Substitutions in a nanobody against a Chryseobacterium DUF6876 protein

The starting design is a 115-residue nanobody, modelled against helices and loops of a DUF6876 family protein from Chryseobacterium.

Target: MMVRKALKNSANDLYDFYQYPEELHSYRGLISITLGIHDLITEENCSWILDVILENQQTLSDHNIQIWELYRIGQDTFNLTGSTDNGEVIFTCENQKFKSFWDYLQIIKKGYLLCLPVERNIY

Starting nanobody: EVQLVESGGGLVQAGESLRLSCAASGSLDDVALMGWYRQPPGKQREGVAAIGRGDRLRYAESVKGRFAISKANAKNTVYLQMNSLRPEDTAVYYCKVIKRDGAYWGQGTQVTVSS

Predicted starting complex, target first:
Amino acid sequence: MMVRKALKNSANDLYDFYQYPEELHSYRGLISITLGIHDLITEENCSWILDVILENQQTLSDHNIQIWELYRIGQDTFNLTGSTDNGEVIFTCENQKFKSFWDYLQIIKKGYLLCLPVERNIY
Amino acid sequence: EVQLVESGGGLVQAGESLRLSCAASGSLDDVALMGWYRQPPGKQREGVAAIGRGDRLRYAESVKGRFAISKANAKNTVYLQMNSLRPEDTAVYYCKVIKRDGAYWGQGTQVTVSS
């Protein structure tokens, strides 16, 4: 049973300056990522989240929109979930060791693109 | 629990400058982001300039080279120097600070730029 801690700050509030379409980046030749995602994974040292997303697409790829959420459950411990746009949880990865300032992060997968919520309607 | 109060807005002519200030009721030493956002008439609020962790600066493309964000930690104050103002810079300008316990916003200050 997963229990979400009350979430006080979000990485998405730190990365909300991405209001214009920019040139997309390739992540490991496997998926396109936005400038916002590129800056996030570089500055927050959280590229491992993208790796988890990619490693699990063999069973999840028929969900064109996926909402990936990382949320704090303890001091240096997070859970990661993937959900459909309707909110149905389709993936869970528990007890991930990770140090960060923030308590929450959402990344959106739209087909072959990873983007931040602020970028969802730009691409 | 930080209260933010913006000041320095007003009516100016195009080409002129303004300096906005954001005074915080508590320390700014421990923040992840301090920044300025604006809401032009009839439009969504948009980011203008921010200081992130490691004093990394971000600017909206429309203000690069004209606006400069800075801080004075001893005064718990964030500044926005706005040079070469244009009518499209007309907006309510808001200060935002992100601390461990969440995001804080000021009440806003009006900037109006006439031609």
């Amino acid at each position: 049973m997963m229990v979400r801690k009350a979430l006080k700050n979000s990485a998405n509030d730190l990365y909300d300056f991405y209001q214009y379409p920019e040139e997309l980046h390739s992540y490991r030749g496997l998926i396109s990522i936005t400038l916002g995602i590129h800056d996030l994974i570089t500055e927050e040292n959280c590229s491992w989240i993208l790796d988890v997303i990619l490693e699990n697409q063999q069973t999840l790829s028929d969900h064109n929109i996926q909402i990936w959420e990382l949320y704090r459950i303890g001091q240096d411990t997070f859970n990661l979930t993937g959900s459909t746009d309707n909110g149905e949880v389709i993936f869970t990865c528990e007890n991930q060791k990770f140090k960060s300032f923030w308590d929450y992060l959402q990344i959106i997968k739209k087909g072959y693109l990873l983007c931040l919520p602020v970028e969802r309607n730009i691409y | 629990e930080v209260q933010l109060v913006e000041s320095g807005g007003g009516l100016v002519q195009a080409g002129e400058s303004l300096r906005l200030s954001c005074a915080a009721s508590g320390s700014l030493d421990d923040v992840a982001l301090m920044g300025w956002y604006r809401q032009p008439p009839g439009k969504q609020r948009e980011g203008v300039a921010a200081i992130g962790r490691g004093d990394r600066l971000r600017y909206a493309e429309s203000v690069k080279g004209r606006f400069a964000i800075s801080k004075a930690n001893a005064k718990n104050t964030v500044y926005l120097q706005m040079n070469s103002l244009r009518p499209e810079d007309t907006a309510v300008y808001y200060c935002k600070v992100i601390k461990r316990d969440g995001a804080y916003w000021g009440q806003g200050t009006q900037v109006t730029v006439s031609s």

Both chains are numbered sequentially, with no antibody scheme. Residues are the nanobody's unless assigned to the target. L33 and I98 rest on target L14, while Y37, A50 and R58 surround target F17. A32 and R100 meet target F101. K96 forms a salt bridge with target D16, and three CDR2 arginines pair with target E43 and E44.

Every structure and binding effect here is a computed estimate, not a measurement. Each variant is compared with the reference, the best design so far.

1. In CDR3, I98 packs against target D13 and L14, and D101 grazes target K8. True or false: I98L+D101N is predicted to weaken binding. True, and greatly. No reliable pose emerges, so contacts cannot show which substitution is responsible.

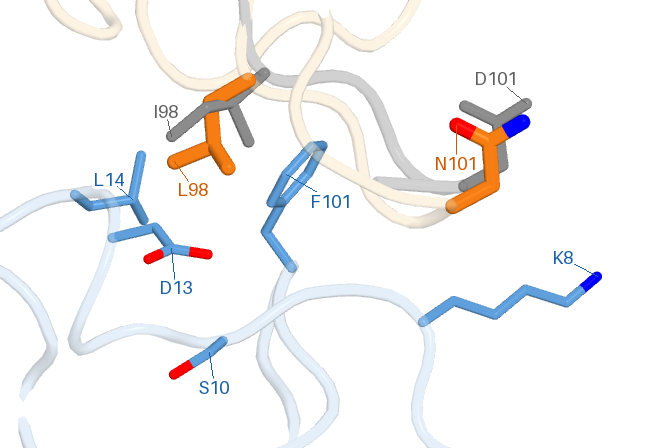
I98L+D101N laid onto the earlier pose near target K8, D13 and L14, with old side chains gray, new ones orange and target residues blue. Each close-up shows one of several predicted models, with close polar atoms joined by dashes; the text counts only contacts that most of the models share.

2. G52 in CDR2 has no steady contact, and I98 rests on target D13 and L14. How does G52H+I98V fare in the prediction? Better, and it becomes the reference. H52 brushes target L14, the smaller V98 still packs on it, and A32 joins them. R53 reaches target F101. Closer packing around these two hydrophobic residues may outweigh some lost at target E43 and Y15.

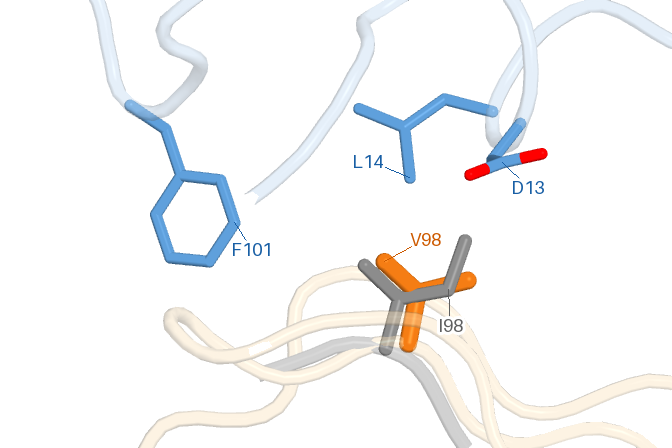
I98V beside target D13, L14 and F101.

3. D29 makes no steady contact, and A103 skims target D13. R58 lies on target F17, hydrogen-bonds to Y18 and pairs with D39 and E43. Say we introduce D29T+R58K+A103V: predicted gain, loss or no real change? Gain, and all three carry forward. T29 stays free, while K58 keeps those contacts except target E43. V103 now packs on target D13 and H52 on target L14, which may explain the gain.

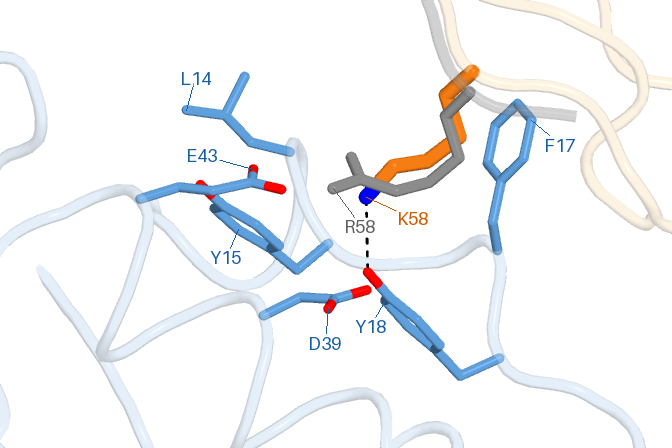
R58K among target F17, Y18, D39 and E43.

4. Y59 grazes target F17, while K96 binds the backbone of target D13 and the charge of D16. Does Y59F+K96P hurt predicted binding? Yes, severely, leaving no credible pose. Proline can make neither of lysine's bonds and may distort the base of CDR3, making it the likelier cause.

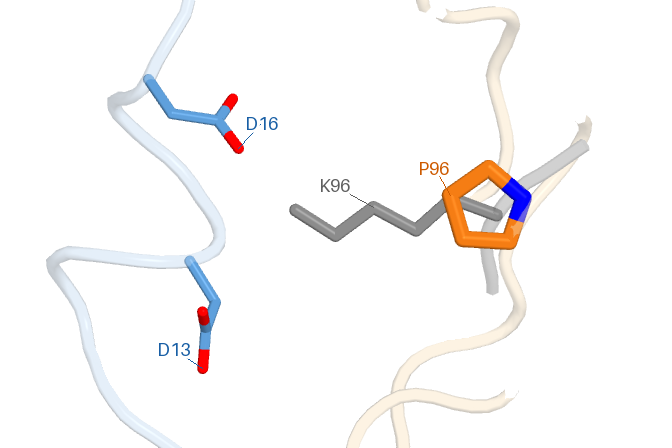
K96P laid onto the earlier pose, near target D13 and D16.

5. K96 holds target D13 and D16, R100 bonds to target N9 and packs on F101, and D101 skims target K8. Does K96H+R100Y+D101W improve modelled binding? No, it is far worse, with no dependable pose. Histidine is short and mostly neutral, so a lost salt bridge is plausible, though the two bulky aromatics could also contribute.

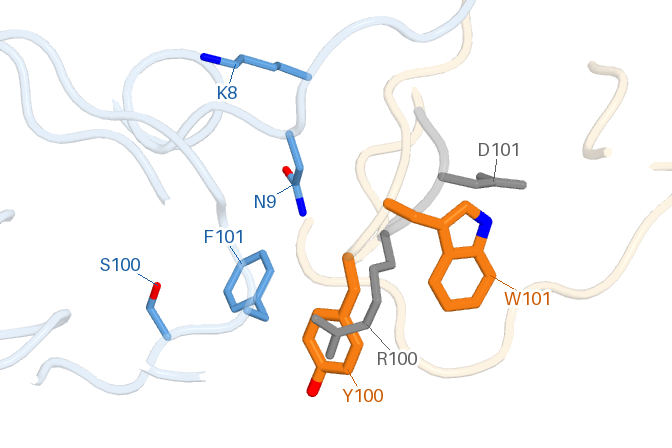
R100Y+D101W near target K8, N9 and F101.

6. K58 contacts target F17, Y18 and D39, and V98 rests on target L14. True or false: K58R+V98L weakens predicted binding. False; it barely shifts, and the reference stays. R58 trades target D39 for E43. L98 adds target D13 and F101, but A32 loses target L14, so the changes may cancel. Leucine can evidently fit here, casting some suspicion on D101N in the first variant.

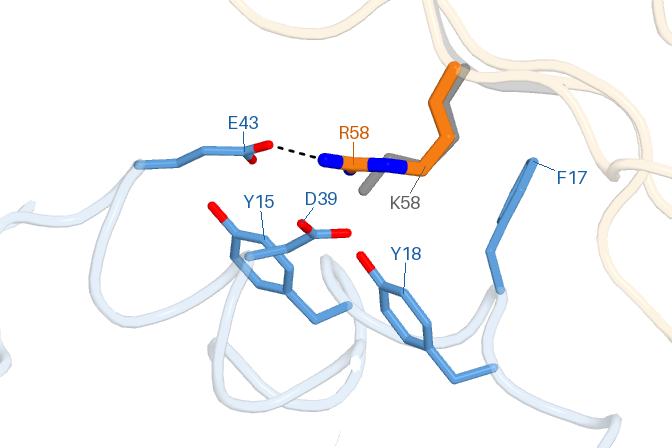
K58R with target F17, Y18, D39 and E43.

7. K58 has those same partners, and K99 lightly touches target N9 and F101. How does K58R+K99Q compare in the model? About equally, so neither is kept. R58 pairs with both target D39 and E43 but loses Y18. The backbone of Q99 bonds to target N9, while R53 loses target E44. Either positive side chain seems workable at 58 in this reference.

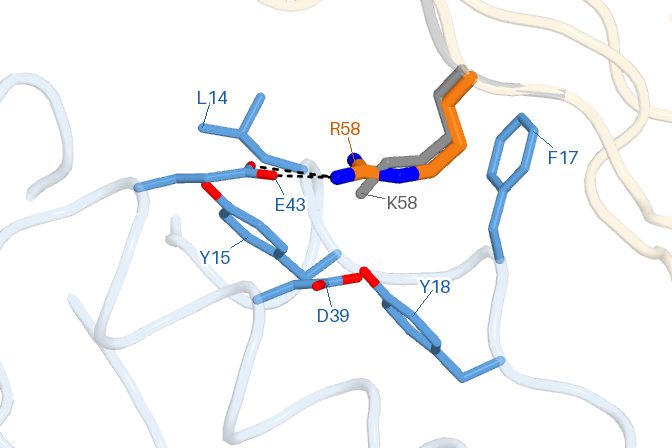
K58R facing target Y18, D39 and E43.

8. In CDR1, A32 packs on target L14 and F101, and L33 on target L14. Suppose we make A32I+L33G: gain, loss or no real change? A large predicted loss. I32 keeps both partners, but G33 hardly reaches target L14, and new CDR2 contacts do not compensate. Removing leucine probably uncovers a hydrophobic surface, and isoleucine may crowd the loop.

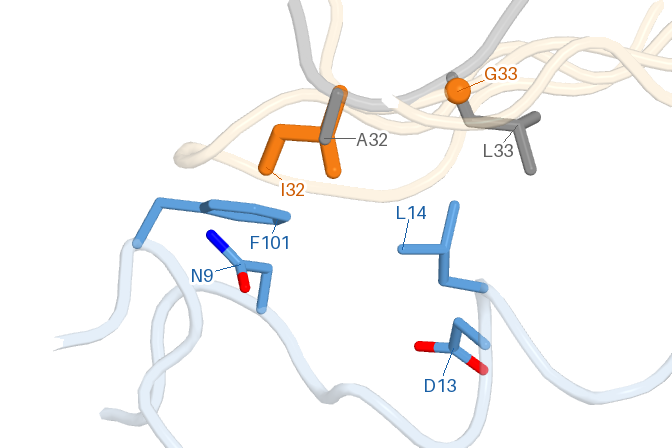
A32I+L33G around target L14 and F101.

9. A50 sits against target F17, and D101 grazes target K8. Is A50L+D101W expected to hurt binding? Yes, badly. The pose shifts, and W101 only brushes target N9 and D103. L50 still meets target F17, but Y37 no longer does, suggesting that leucine overfills this spot. Tryptophan may share the blame.

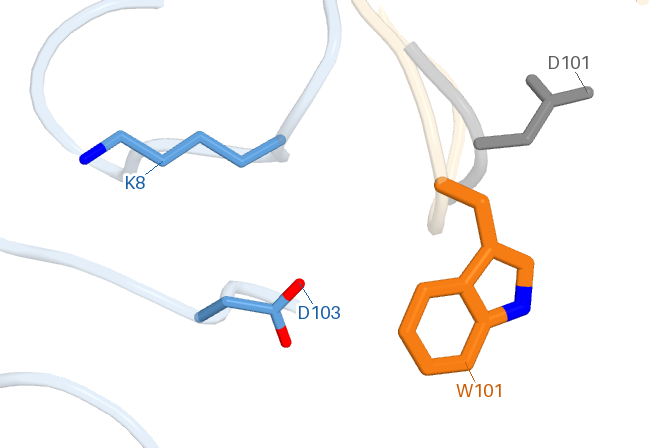
D101W near target K8 and D103.

10. R56 forms a salt bridge with target E43, while Y59 and G102 skim target F17 and K8 respectively. Does R56L+Y59H+G102S raise predicted binding? No, it falls sharply. H59 and S102 make no steady contact. L56 packs on target E43 but cannot pair with its charge, a plausible cost, although losing glycine could also strain CDR3.

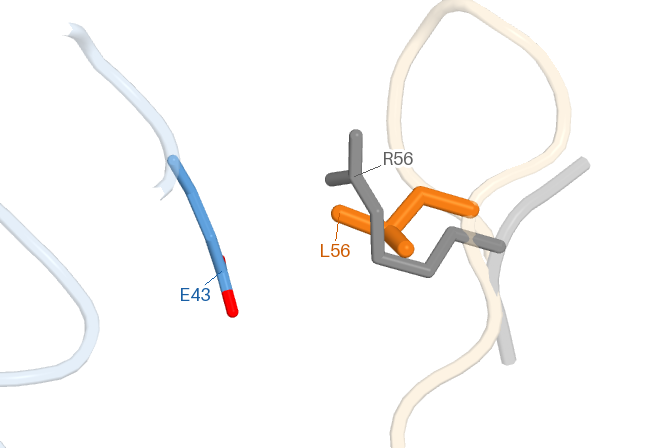
R56L beside target E43.

11. K58 engages target F17, Y18 and D39, R100 meets target N9 and F101, and D101 grazes target K8. True or false: K58G+R100G+D101E is a weaker binder in the model. True, far weaker, with no trustworthy pose. The two glycines remove long, positive side chains, probably sacrificing both packing and charge pairing.

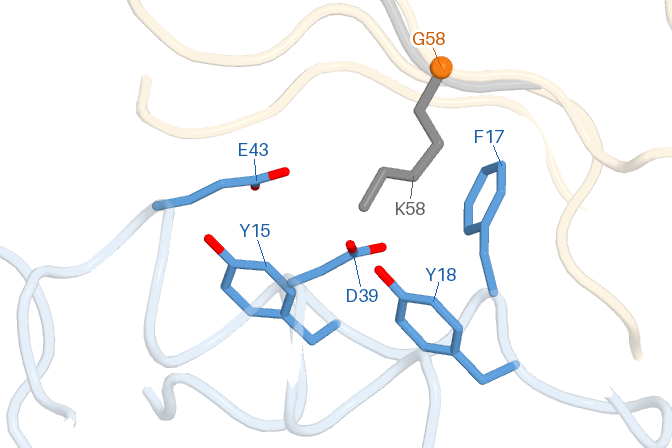
K58G laid onto the earlier pose, near target F17, Y18 and D39.

12. A32 packs on target L14 and F101, while M34 has no steady contact. How does A32G+M34A fare by prediction? Better, and it becomes the reference. G32 only brushes those partners and A34 makes no steady contact, though V103 gains target N9. The contacts do not readily explain this; smaller residues may let the loops settle differently.

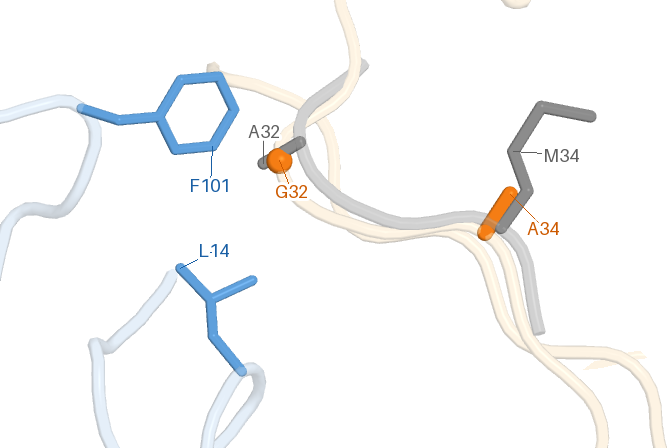
A32G+M34A near target L14 and F101.

13. K58 now reaches target E43 as well as F17, Y18 and D39. Y59 and G102 lightly touch target F17 and K8. Say we build K58Y+Y59F+G102A: gain, loss or no real change? A predicted loss. F59 drifts out of contact and A102 still grazes target K8. Y58 retains only target F17, suggesting that a ring cannot replace a positive charge here.

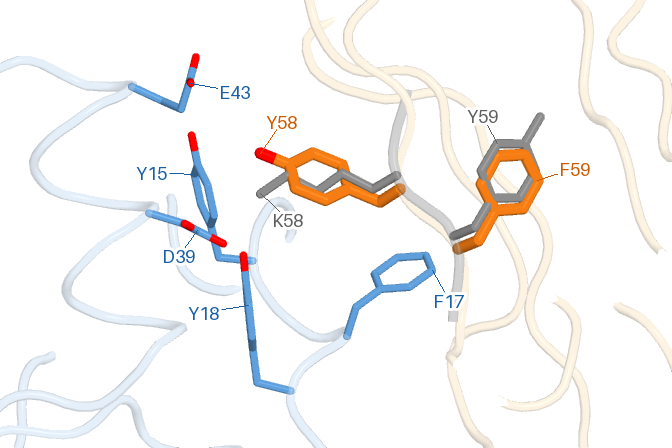
K58Y+Y59F by target F17, Y18, D39 and E43.

14. G32 skims target L14 and F101, and R56 packs and pairs with target E43. Does G32N+R56T hurt modelled binding? Yes. N32 bonds to target N9 and packs on L14, but K99 loses its bond to that N9 and R100 its packing on target F101. T56 scarcely reaches target E43. Crowding at 32 and lost charge at 56 are both plausible causes.

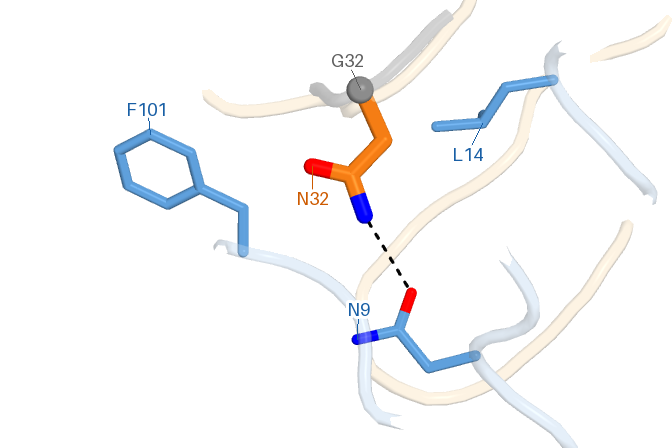
G32N among target N9, L14 and F101.

15. R53 and R100 both pack on target F101, and the backbone of R100 bonds to target N9. Is R53P+R100E predicted to bind better? No, worse. E100 keeps both contacts, while P53 has none. Lost packing, a stiffer CDR2 or reduced positive charge near an acidic surface could each matter.

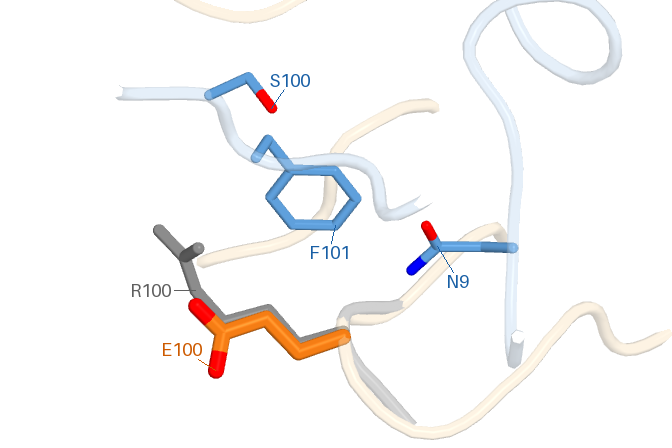
R100E with target N9 and F101.

16. L33 rests on target L14, and the backbone of K99 bonds to target N9. True or false: L33H+K99I lowers predicted binding. True. Both contacts survive, so they offer little explanation, but polar histidine is probably a poorer partner for the target's leucine.

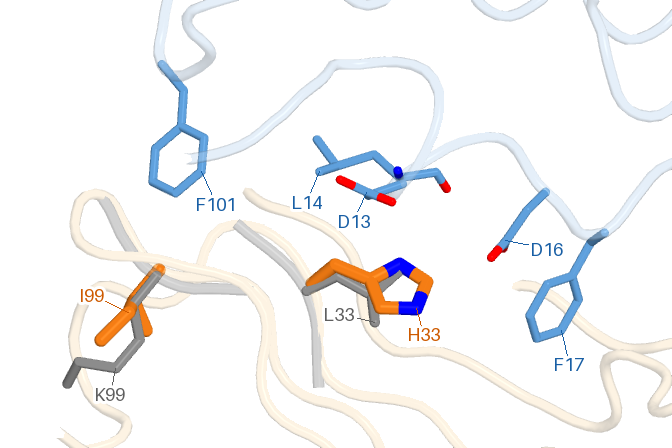
L33H+K99I near target L14 and F101.

17. D30 grazes target F101, V98 packs on target N9 and L14, and R100 meets target N9 and F101. How does D30N+V98L+R100E compare computationally? It fares worse. N30 and E100 keep the old contacts, and L98 adds target D13 and F101, while V103 loses target N9. R100E has now appeared in two weaker variants, hinting that its negative charge is unwelcome, though it is never tested alone.

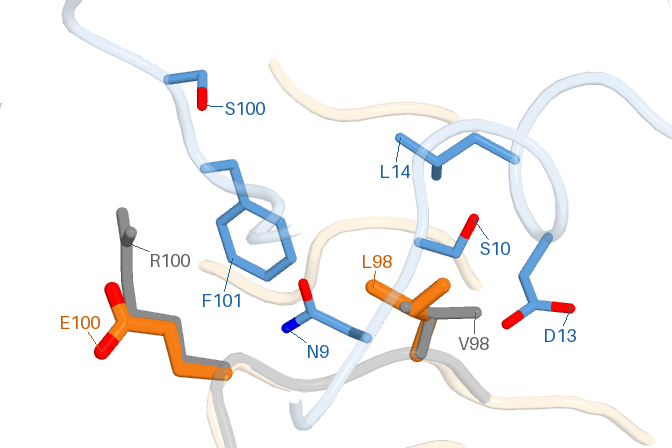
V98L+R100E among target N9, D13, L14 and F101.

18. H52 bonds to the backbone of target L14 and packs on L14 and Y15, while D101 skims target K8. With H52N+D101E, do we expect gain, loss or no real change? No real change, and the reference stands. N52 has no steady contact, and E101 still skims target K8. Histidine's contacts therefore look dispensable, unless a new bond from R100 to the backbone of target F101 offsets their loss.

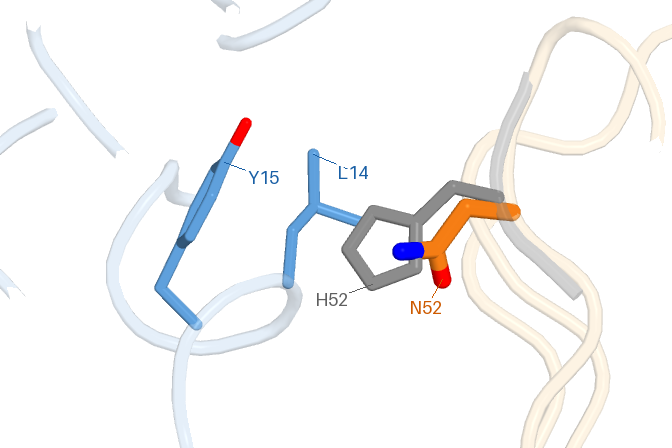
H52N beside target L14 and Y15.

19. G32 brushes target L14 and F101, and K58 holds target F17, Y18, D39 and E43. Does G32A+K58R hurt predicted binding? Yes. A32 packs on both its partners, and R58 swaps target Y18 for Y15, while framework R45 loses a backbone bond to target Q19. Earlier variants with K58R were neutral, which points tentatively to alanine.

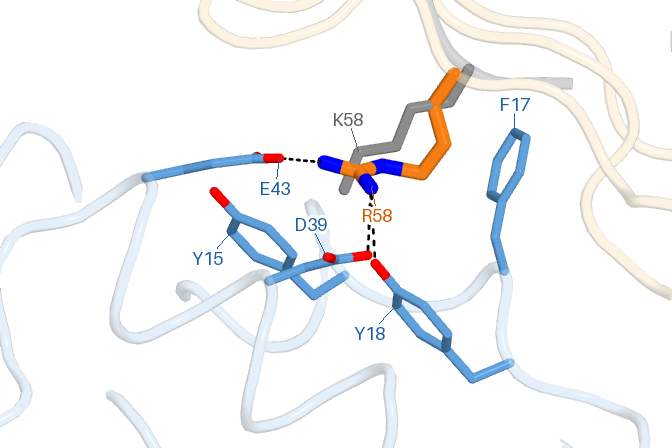
K58R among target Y15, F17, Y18, D39 and E43.

The best design is variant 12, which carries D29T+A32G+M34A+G52H+R58K+I98V+A103V. It is predicted to bind far better than the start, with a confidently modelled interface.

Final nanobody: EVQLVESGGGLVQAGESLRLSCAASGSLTDVGLAGWYRQPPGKQREGVAAIHRGDRLKYAESVKGRFAISKANAKNTVYLQMNSLRPEDTAVYYCKVVKRDGVYWGQGTQVTVSS

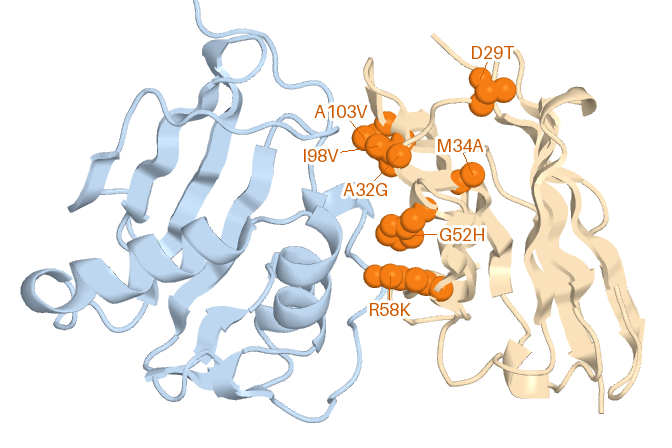
The final complex, with the target pale blue, the nanobody pale orange and side chains that differ from the start as orange spheres.

The predictions favor close hydrophobic packing bordered by positive charge, though every variant combines substitutions, so individual preferences are inferred. Target L14 suits leucine at 33 and valine at 98, with glycine beside them at 32. Target F17 is held by Y37, a small A50 and the chain of K58, while R53 and R100 cover target F101. The target's acids call for K96 at D16, R56 at E43, and lysine, or possibly arginine, at 58 for D39 and E43.

Around this core, V103 packs on target N9 and D13, the CDR3 backbone bonds to target N9, and framework residues 45 to 47 bond to target Q19 and Y20. Position 52 appears more forgiving. The predictions argue against removing the positive charges, replacing L33 with glycine or histidine, adding bulk at 32 or 50, and placing tryptophan at 101. Extra contacts alone do not ensure better predicted binding.